Side-chain replacements at a nanobody interface with a nucleotidyl transferase domain

The binder covers a largely helical surface of a polymerase nucleotidyl transferase domain-containing protein, where charged side chains lie among aliphatic and aromatic ones. All structures and outcomes below are predictions from a structural model and remain unverified by experiment.

Target sequence: MTKIEKIKTRLREQVSYLKKQYHIKTLGIFGSYVRGEETPNSDLDILVEFESEYHFGLLTFCRLENYLSDLLGVQVDLVMKDSLKPKIGEQILSEVIYL

Starting nanobody: QVQLQESGGGLVQPGGSLRLSCAASGDISSYNNMGWYRQSPGKQRELVATIFSSGNTHHVYSVKGRFTISRENAKNAWYLQMNSLKPEDTGVYYCHAYSLDEPGSWGQGTQVTVSS

The two are predicted to dock like this:
Amino acid sequence: MTKIEKIKTRLREQVSYLKKQYHIKTLGIFGSYVRGEETPNSDLDILVEFESEYHFGLLTFCRLENYLSDLLGVQVDLVMKDSLKPKIGEQILSEVIYL
Amino acid sequence: QVQLQESGGGLVQPGGSLRLSCAASGDISSYNNMGWYRQSPGKQRELVATIFSSGNTHHVYSVKGRFTISRENAKNAWYLQMNSLKPEDTGVYYCHAYSLDEPGSWGQGTQVTVSS
Repeated sequence: MTKIEKIKTRLREQVSYLKKQYHIKTLGIFGSYVRGEETPNSDLDILVEFESEYHFGLLTFCRLENYLSDLLGVQVDLVMKDSLKPKIGEQILSEVIYL
Repeated sequence: QVQLQESGGGLVQPGGSLRLSCAASGDISSYNNMGWYRQSPGKQRELVATIFSSGNTHHVYSVKGRFTISRENAKNAWYLQMNSLKPEDTGVYYCHAYSLDEPGSWGQGTQVTVSS
């Protein structure tokens, strides 16, 4: 299995738990890993949308990012869907693989 | 692939404590996830707690503050200290070890029953 296939498999095993624990509406991967352009030092880009902005704090966001990095053994760059600017956001949304 | 064996399960009254142990047949330093899962009657197996190679731990909300995962690399083992047990904690508890580079391993399970 390729590294992206192993990552997708592990994340899919956890998705129900993650959505419940962190109040996640949608979770997806994008960027170099999805395009097959990753290097050994590439961060894994993960797009997240939360159910409620008031259940979310900076500490919770950092904890989720760290948990995903530990879970996958790679550096995760967690990006909030709500923080995307219109033009760059359209590009990300066109390639994102939702879990 | 290491073989895993759970121990420490049993029958306990509500409010009691149990300590589960997972012994591995070999070196676990290459795994980045060492965890505990449980399966309650009529439900799917669910995560309880994980300890990572980084030393960080993660406990699901329903057990946070009551259960504590730990590991002992010198003995190739990790543990789940379960305090303030409730009837809803009843189930079969499985240990699990995993990394992206190695196939995951499951133990055979140990029964935990919390009832008066």

Numbering is sequential along each chain, without an antibody scheme. Initially, the binder's CDR1 and CDR2 loops meet target Y67, D70 and L71, its CDR3 lies against target K6, I7, R10 and L72, and CDR2 and the framework share target Y17. Each candidate is built from the current lead, the best design so far, and compared with it.

1. With F to D at CDR2 position 52, the binder is predicted to hold the target less strongly, and the replacement is dropped. The phenylalanine rests on target Y67, D70 and L71, whereas the candidate has no reliable pose. A carboxylate near D70 is plausibly repelled.

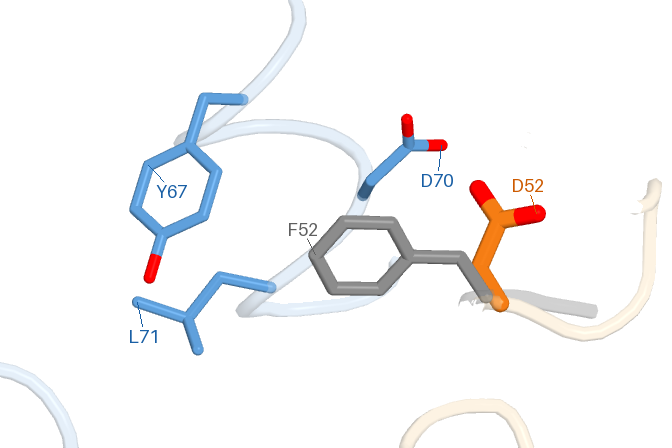
F to D at position 52, laid onto the earlier pose, with the old side chain gray, the new one orange and target Y67, D70 and L71 blue. Throughout, dashed lines are the polar contacts of just the one model drawn; the text follows the consensus of the predictions, so the two can differ.

2. For predicted binding, N to W at CDR1 position 32 is detrimental. The asparagine hydrogen-bonds to the backbone of target D70. With tryptophan the model settles on no placement, perhaps because the indole is too bulky.

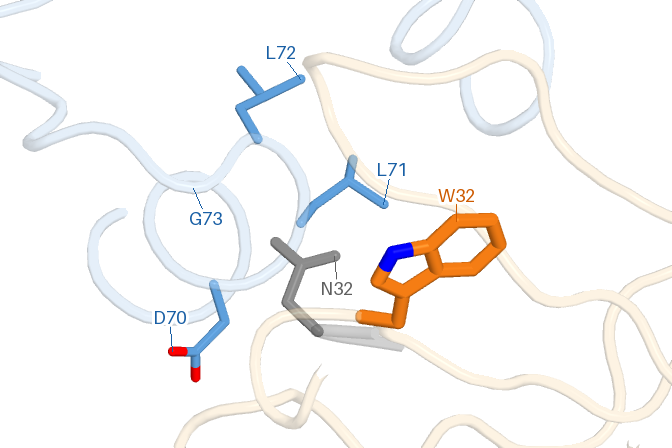
N to W at position 32, beside target D70, L71, L72 and G73.

3. In this model, F to E at position 52 appears to leave the binder worse at binding. Packing on target Y67, D70 and L71 again gives way to an uncertain pose, suggesting that a longer acid is no more welcome near D70.

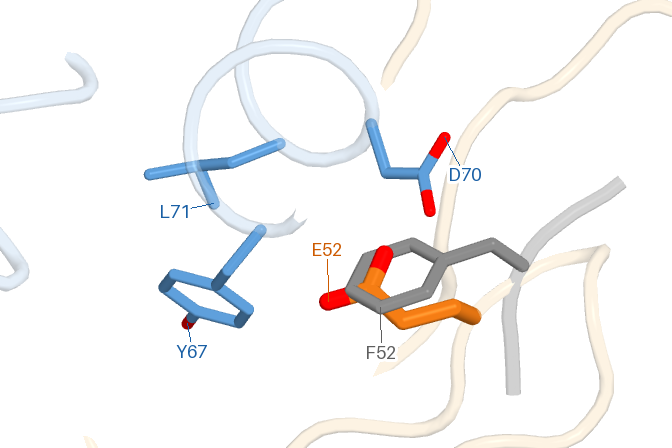
F to E at position 52, with target Y67, D70 and L71.

4. The variant with H to N at CDR2 position 58 is expected to bind about as strongly as the current lead, which stands. Asparagine preserves the hydrogen bond to target Y17 and the packing on Y67. It gives up packing on Y17, apparently at little cost.

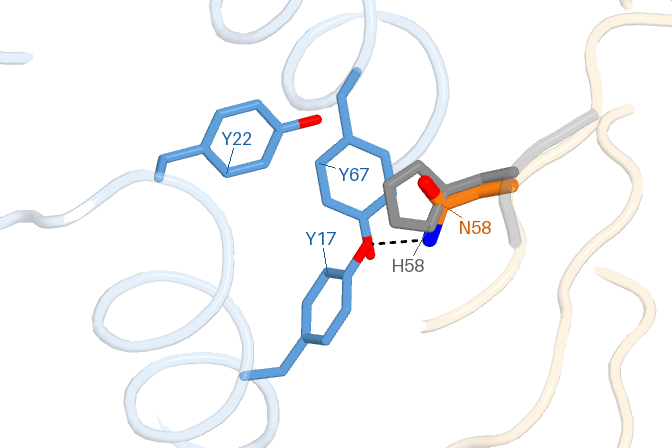
H to N at position 58, near target Y17, Y22 and Y67.

5. Replacing N with H at position 32 is predicted to benefit binding, and this candidate becomes the current lead. The residue trades its bond to target D70 for packing on G73. Binder N33 picks up the D70 backbone, and the backbones of binder S99 and E102 bond to target K6, although binder L47 leaves target Y17. The gain may come from this wider resettling.

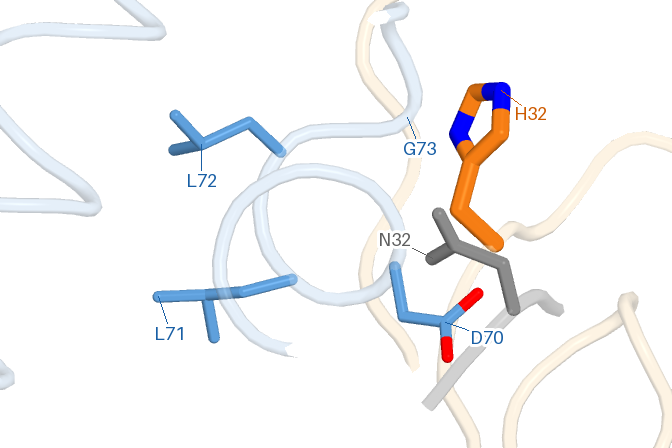
N to H at position 32, with target D70, L71, L72 and G73.

6. In this model, H to L at position 58, Y to F at 98, E to G at 102 and P to Q at 103 together appear to leave the binder far worse at binding. No dependable pose emerges. Position 98 loses the hydroxyl that probably bonds to the target L72 backbone, and glycine may loosen CDR3 beside target K6, but no single replacement can be blamed.

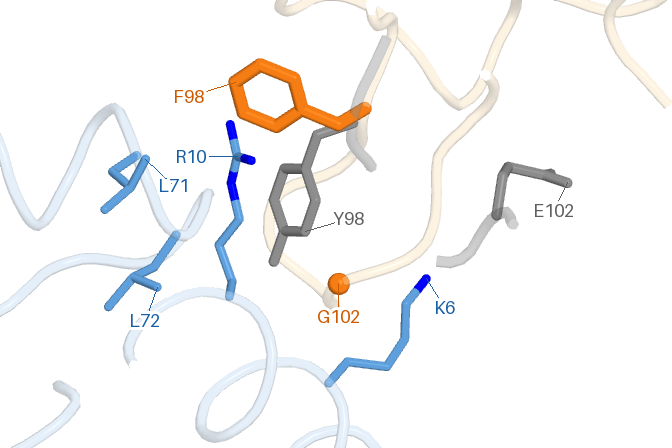
Y to F at position 98 and E to G at 102, laid onto the earlier pose, with target K6, R10, L71 and L72.

7. The variant with G to E at CDR3 position 104 is predicted to bind more strongly and is carried forward. Neither residue touches the target consistently, and binder N33 loses its bond to the target L71 backbone. The contacts do not explain the gain.

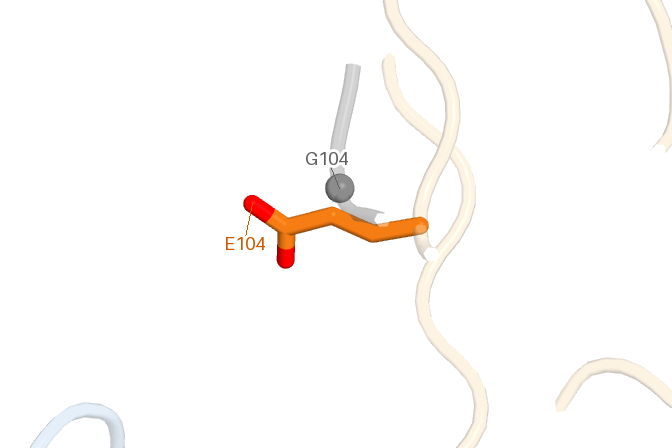
G to E at position 104, with no target residue close enough to draw.

8. For modelled binding, Y to K at CDR3 position 98 is severely detrimental. Tyrosine lies against target R10 and L72 and bonds to the L72 backbone. Lysine yields no trustworthy pose, probably because it brings positive charge toward target K6 and R10.

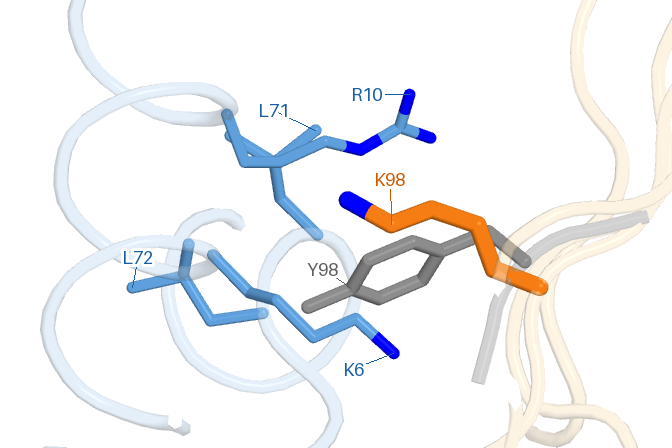
Y to K at position 98, laid onto the earlier pose, with target K6, R10, L71 and L72.

9. In this model, S to R at CDR1 position 30 with L to F at CDR3 position 100 improves predicted binding, and both are retained. Position 30 makes no lasting contact before or after. Phenylalanine keeps the leucine's contacts with target K3, K6 and I7 and reaches Y33, G73 and V74. Broader nonpolar packing is a plausible cause, though neither replacement is tested alone.

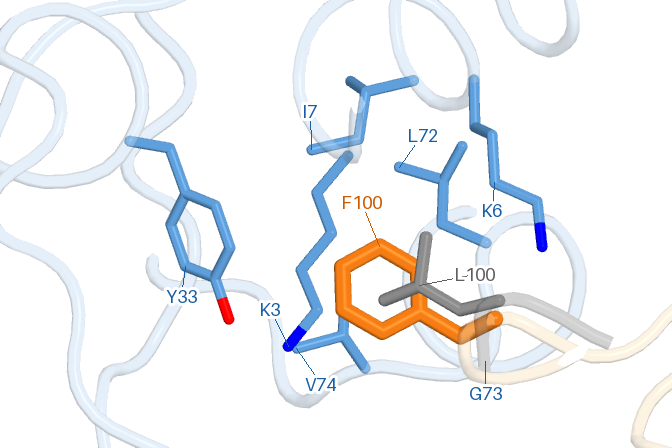
L to F at position 100, among target K3, K6, I7, Y33, G73 and V74.

10. The candidate combining F to Y at position 52, H to Y at 58, F to L at 100 and D to F at 101 is predicted to bind more strongly and becomes the current lead. Binder Y52 adds hydrogen bonds to target Q14 and Y67, while Y58 packs on Q14 and Y17 instead of Y17 and Y67. The restored leucine still reaches target Y33 and V74, so that reach does not require a ring. F101 exchanges a salt bridge with target K3 for packing, and framework Y37 meets target E13. Credit belongs to the combination.

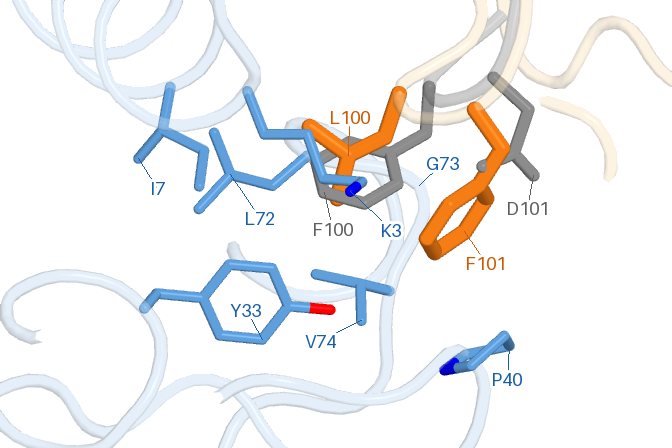
F to L at position 100 and D to F at 101, with target K3, I7, Y33 and V74.

11. For predicted binding, Y to D at position 98 is neutral, and tyrosine stays. Aspartate forms salt bridges with target K6 and R10 but abandons L72, while binder N33 loses its bond to target D70 and binder L100 lets go of K6. Charge pairing seems to offset these losses, consistent with the result for lysine.

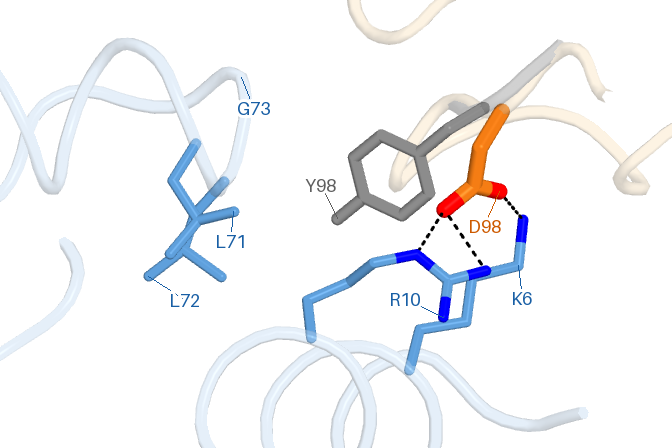
Y to D at position 98, with target K6, R10 and L72.

12. Combining Y to K at position 52, S to P at 54, Y to S at 98 and E to S at 104 is expected to leave the binder much worse at binding. Its placement becomes uncertain. The aromatic contacts at 52 and 98 are removed, and proline cannot supply the serine's hydrogen bond to target D70, but these effects cannot be separated.

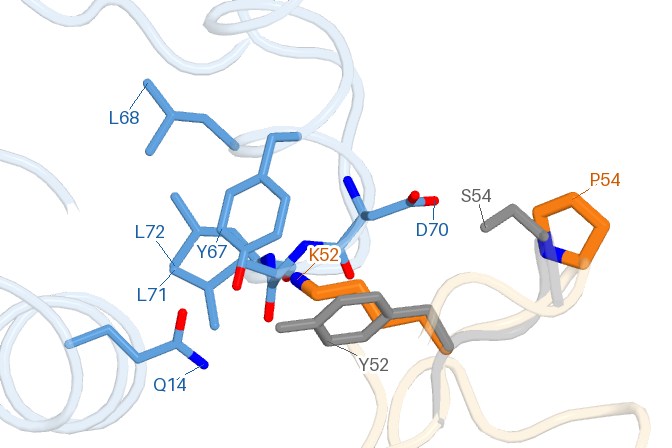
Y to K at position 52 and S to P at 54, laid onto the earlier pose, with target Q14, Y67, D70 and L71.

13. The variant with H to N at position 32, a return to the starting residue, is predicted to bind more strongly and is adopted. Asparagine packs on target G73 as histidine does, and binder F101 gains contact with target V74. The contacts explain little of this reversal, and the preferred residue probably depends on the surrounding replacements.

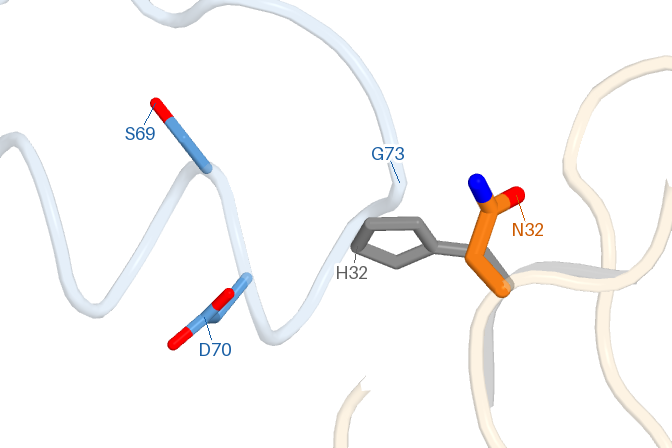
H to N at position 32, beside target S69, D70 and G73.

14. For modelled binding, Y to N at position 58 with E to L at 102 is strongly detrimental. Position 102 keeps its backbone bond to target K6, but asparagine leaves target Q14 and Y17 and only grazes Y67. Binder Y37 also loses target E13, and binder Y52 its bond to Q14. The disruption appears to centre on position 58, although the leucine may contribute.

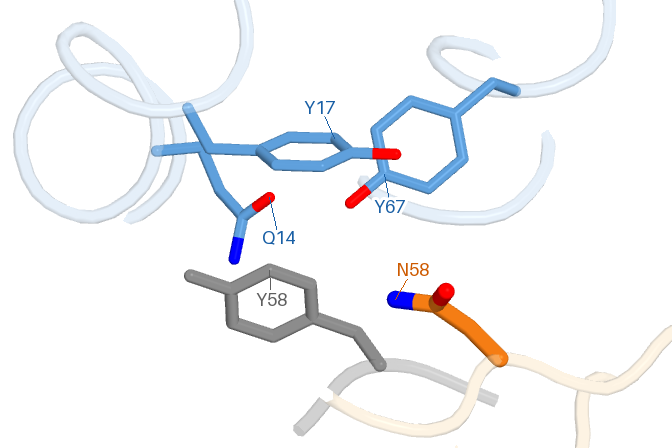
Y to N at position 58, with target Q14, Y17 and Y67.

15. In this model, N to I at CDR2 position 56 leaves predicted binding about the same and is not retained. A hydrogen bond to target D70 gives way to packing on Y67, apparently an even exchange.

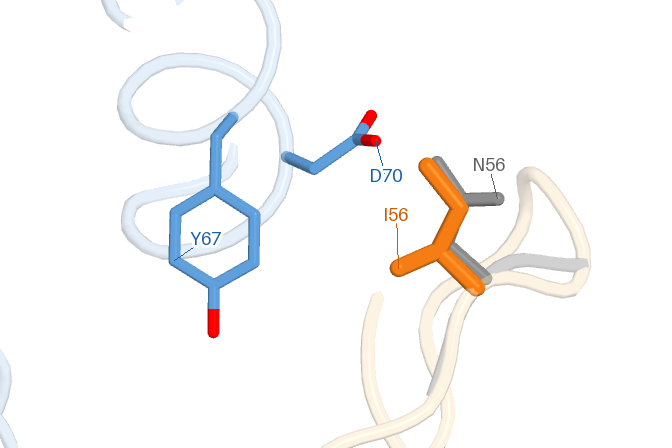
N to I at position 56, with target Y67 and D70.

16. The variant with Y to G at position 52 is expected to bind about as strongly as the current lead, which keeps its tyrosine. The ring's contacts vanish, as does the bond from binder S54 to target D70. However, binder N33, T50 and the S53 backbone form new hydrogen bonds to target R10, Q14 and D70, respectively. This apparent compensation suggests that the earlier acids suffer from more than the missing ring.

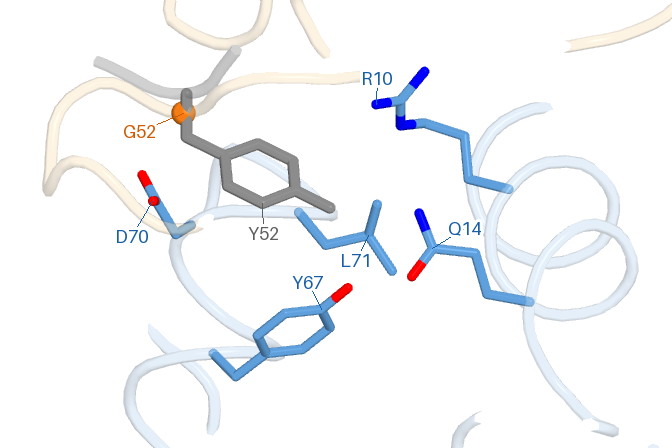
Y to G at position 52, with target R10, Q14, Y67, D70 and L71.

17. For predicted binding, Y to L at position 98 with L to D at 100 is highly detrimental, leaving no reliable pose. Leucine cannot reproduce the tyrosine's bond to target L72, and aspartate would put charge against nonpolar target I7 and V74. Either could be responsible.

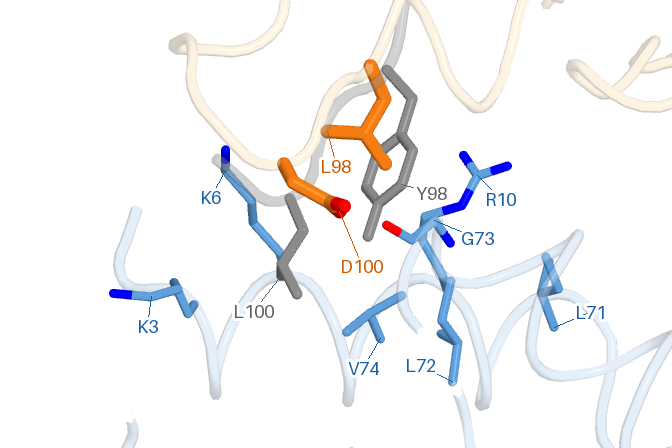
Y to L at position 98 and L to D at 100, laid onto the earlier pose, with target K3, K6, R10, L72 and V74.

18. In this model, E to Y at position 104 appears to leave the binder far worse at binding. In the current lead the glutamate rests against target K6, whereas the candidate has no settled placement. An acid may suit this basic neighbourhood better than a bulky neutral ring.

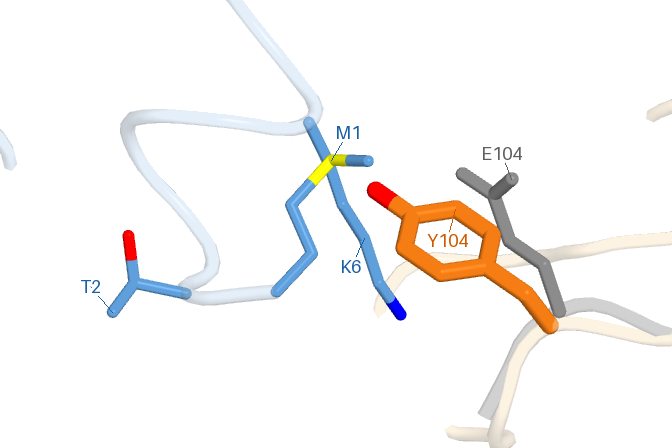
E to Y at position 104, laid onto the earlier pose, with target M1, T2 and K6.

19. The variant with Y to Q at position 58 is predicted to bind much less strongly. Glutamine hydrogen-bonds to target Q14 and Y67 but loses the packing on Q14 and Y17. Binder Y37 again parts from target E13, and binder Y52 from Q14. The ring probably supports these neighbouring contacts, which are absent from the early design that tolerates asparagine here.

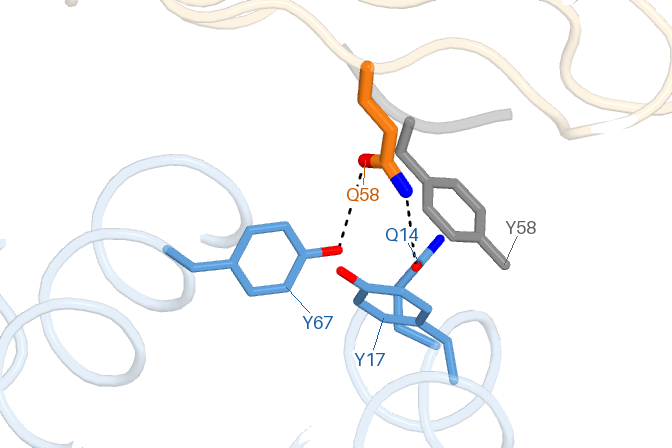
Y to Q at position 58, with target Q14, Y17 and Y67.

The best design overall is candidate 13, which has a confidently modelled interface and is predicted to bind far better than the start. It carries S to R at position 30, F to Y at 52, H to Y at 58, D to F at 101 and G to E at 104.

Final nanobody: QVQLQESGGGLVQPGGSLRLSCAASGDISRYNNMGWYRQSPGKQRELVATIYSSGNTYHVYSVKGRFTISRENAKNAWYLQMNSLKPEDTGVYYCHAYSLFEPESWGQGTQVTVSS

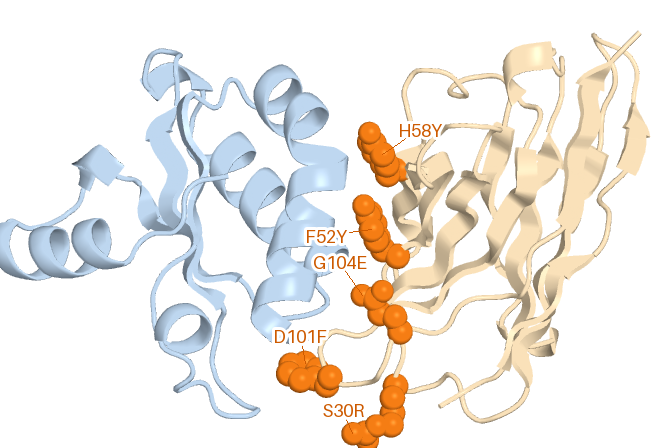
The final complex, with the target pale blue, the binder pale orange and side chains that differ from the start as orange spheres.

The predictions favor a CDR3 fitted around target K6, with backbone hydrogen bonds from binder positions 99, 100 and 102 and glutamate at 104. They favor nonpolar side chains at 100, against target I7, Y33 and V74, and at 101, against K3 and V74. Position 98, facing target K6 and R10, accepts tyrosine or aspartate.

Across the rest of the surface, they favor tyrosine at binder position 58, on target Q14 and Y17, alongside framework Y37 on target E13. Tyrosine at 52 bridges target Q14 and Y67, although glycine is tolerated. Binder N33, S54 and N56 supply hydrogen bonds around target D70, with 56 also accepting isoleucine, and position 32 suits asparagine or histidine according to context. The predictions disfavor acids at 52, lysine at 98, tryptophan at 32, tyrosine at 104, and an amide in place of the established tyrosine at 58.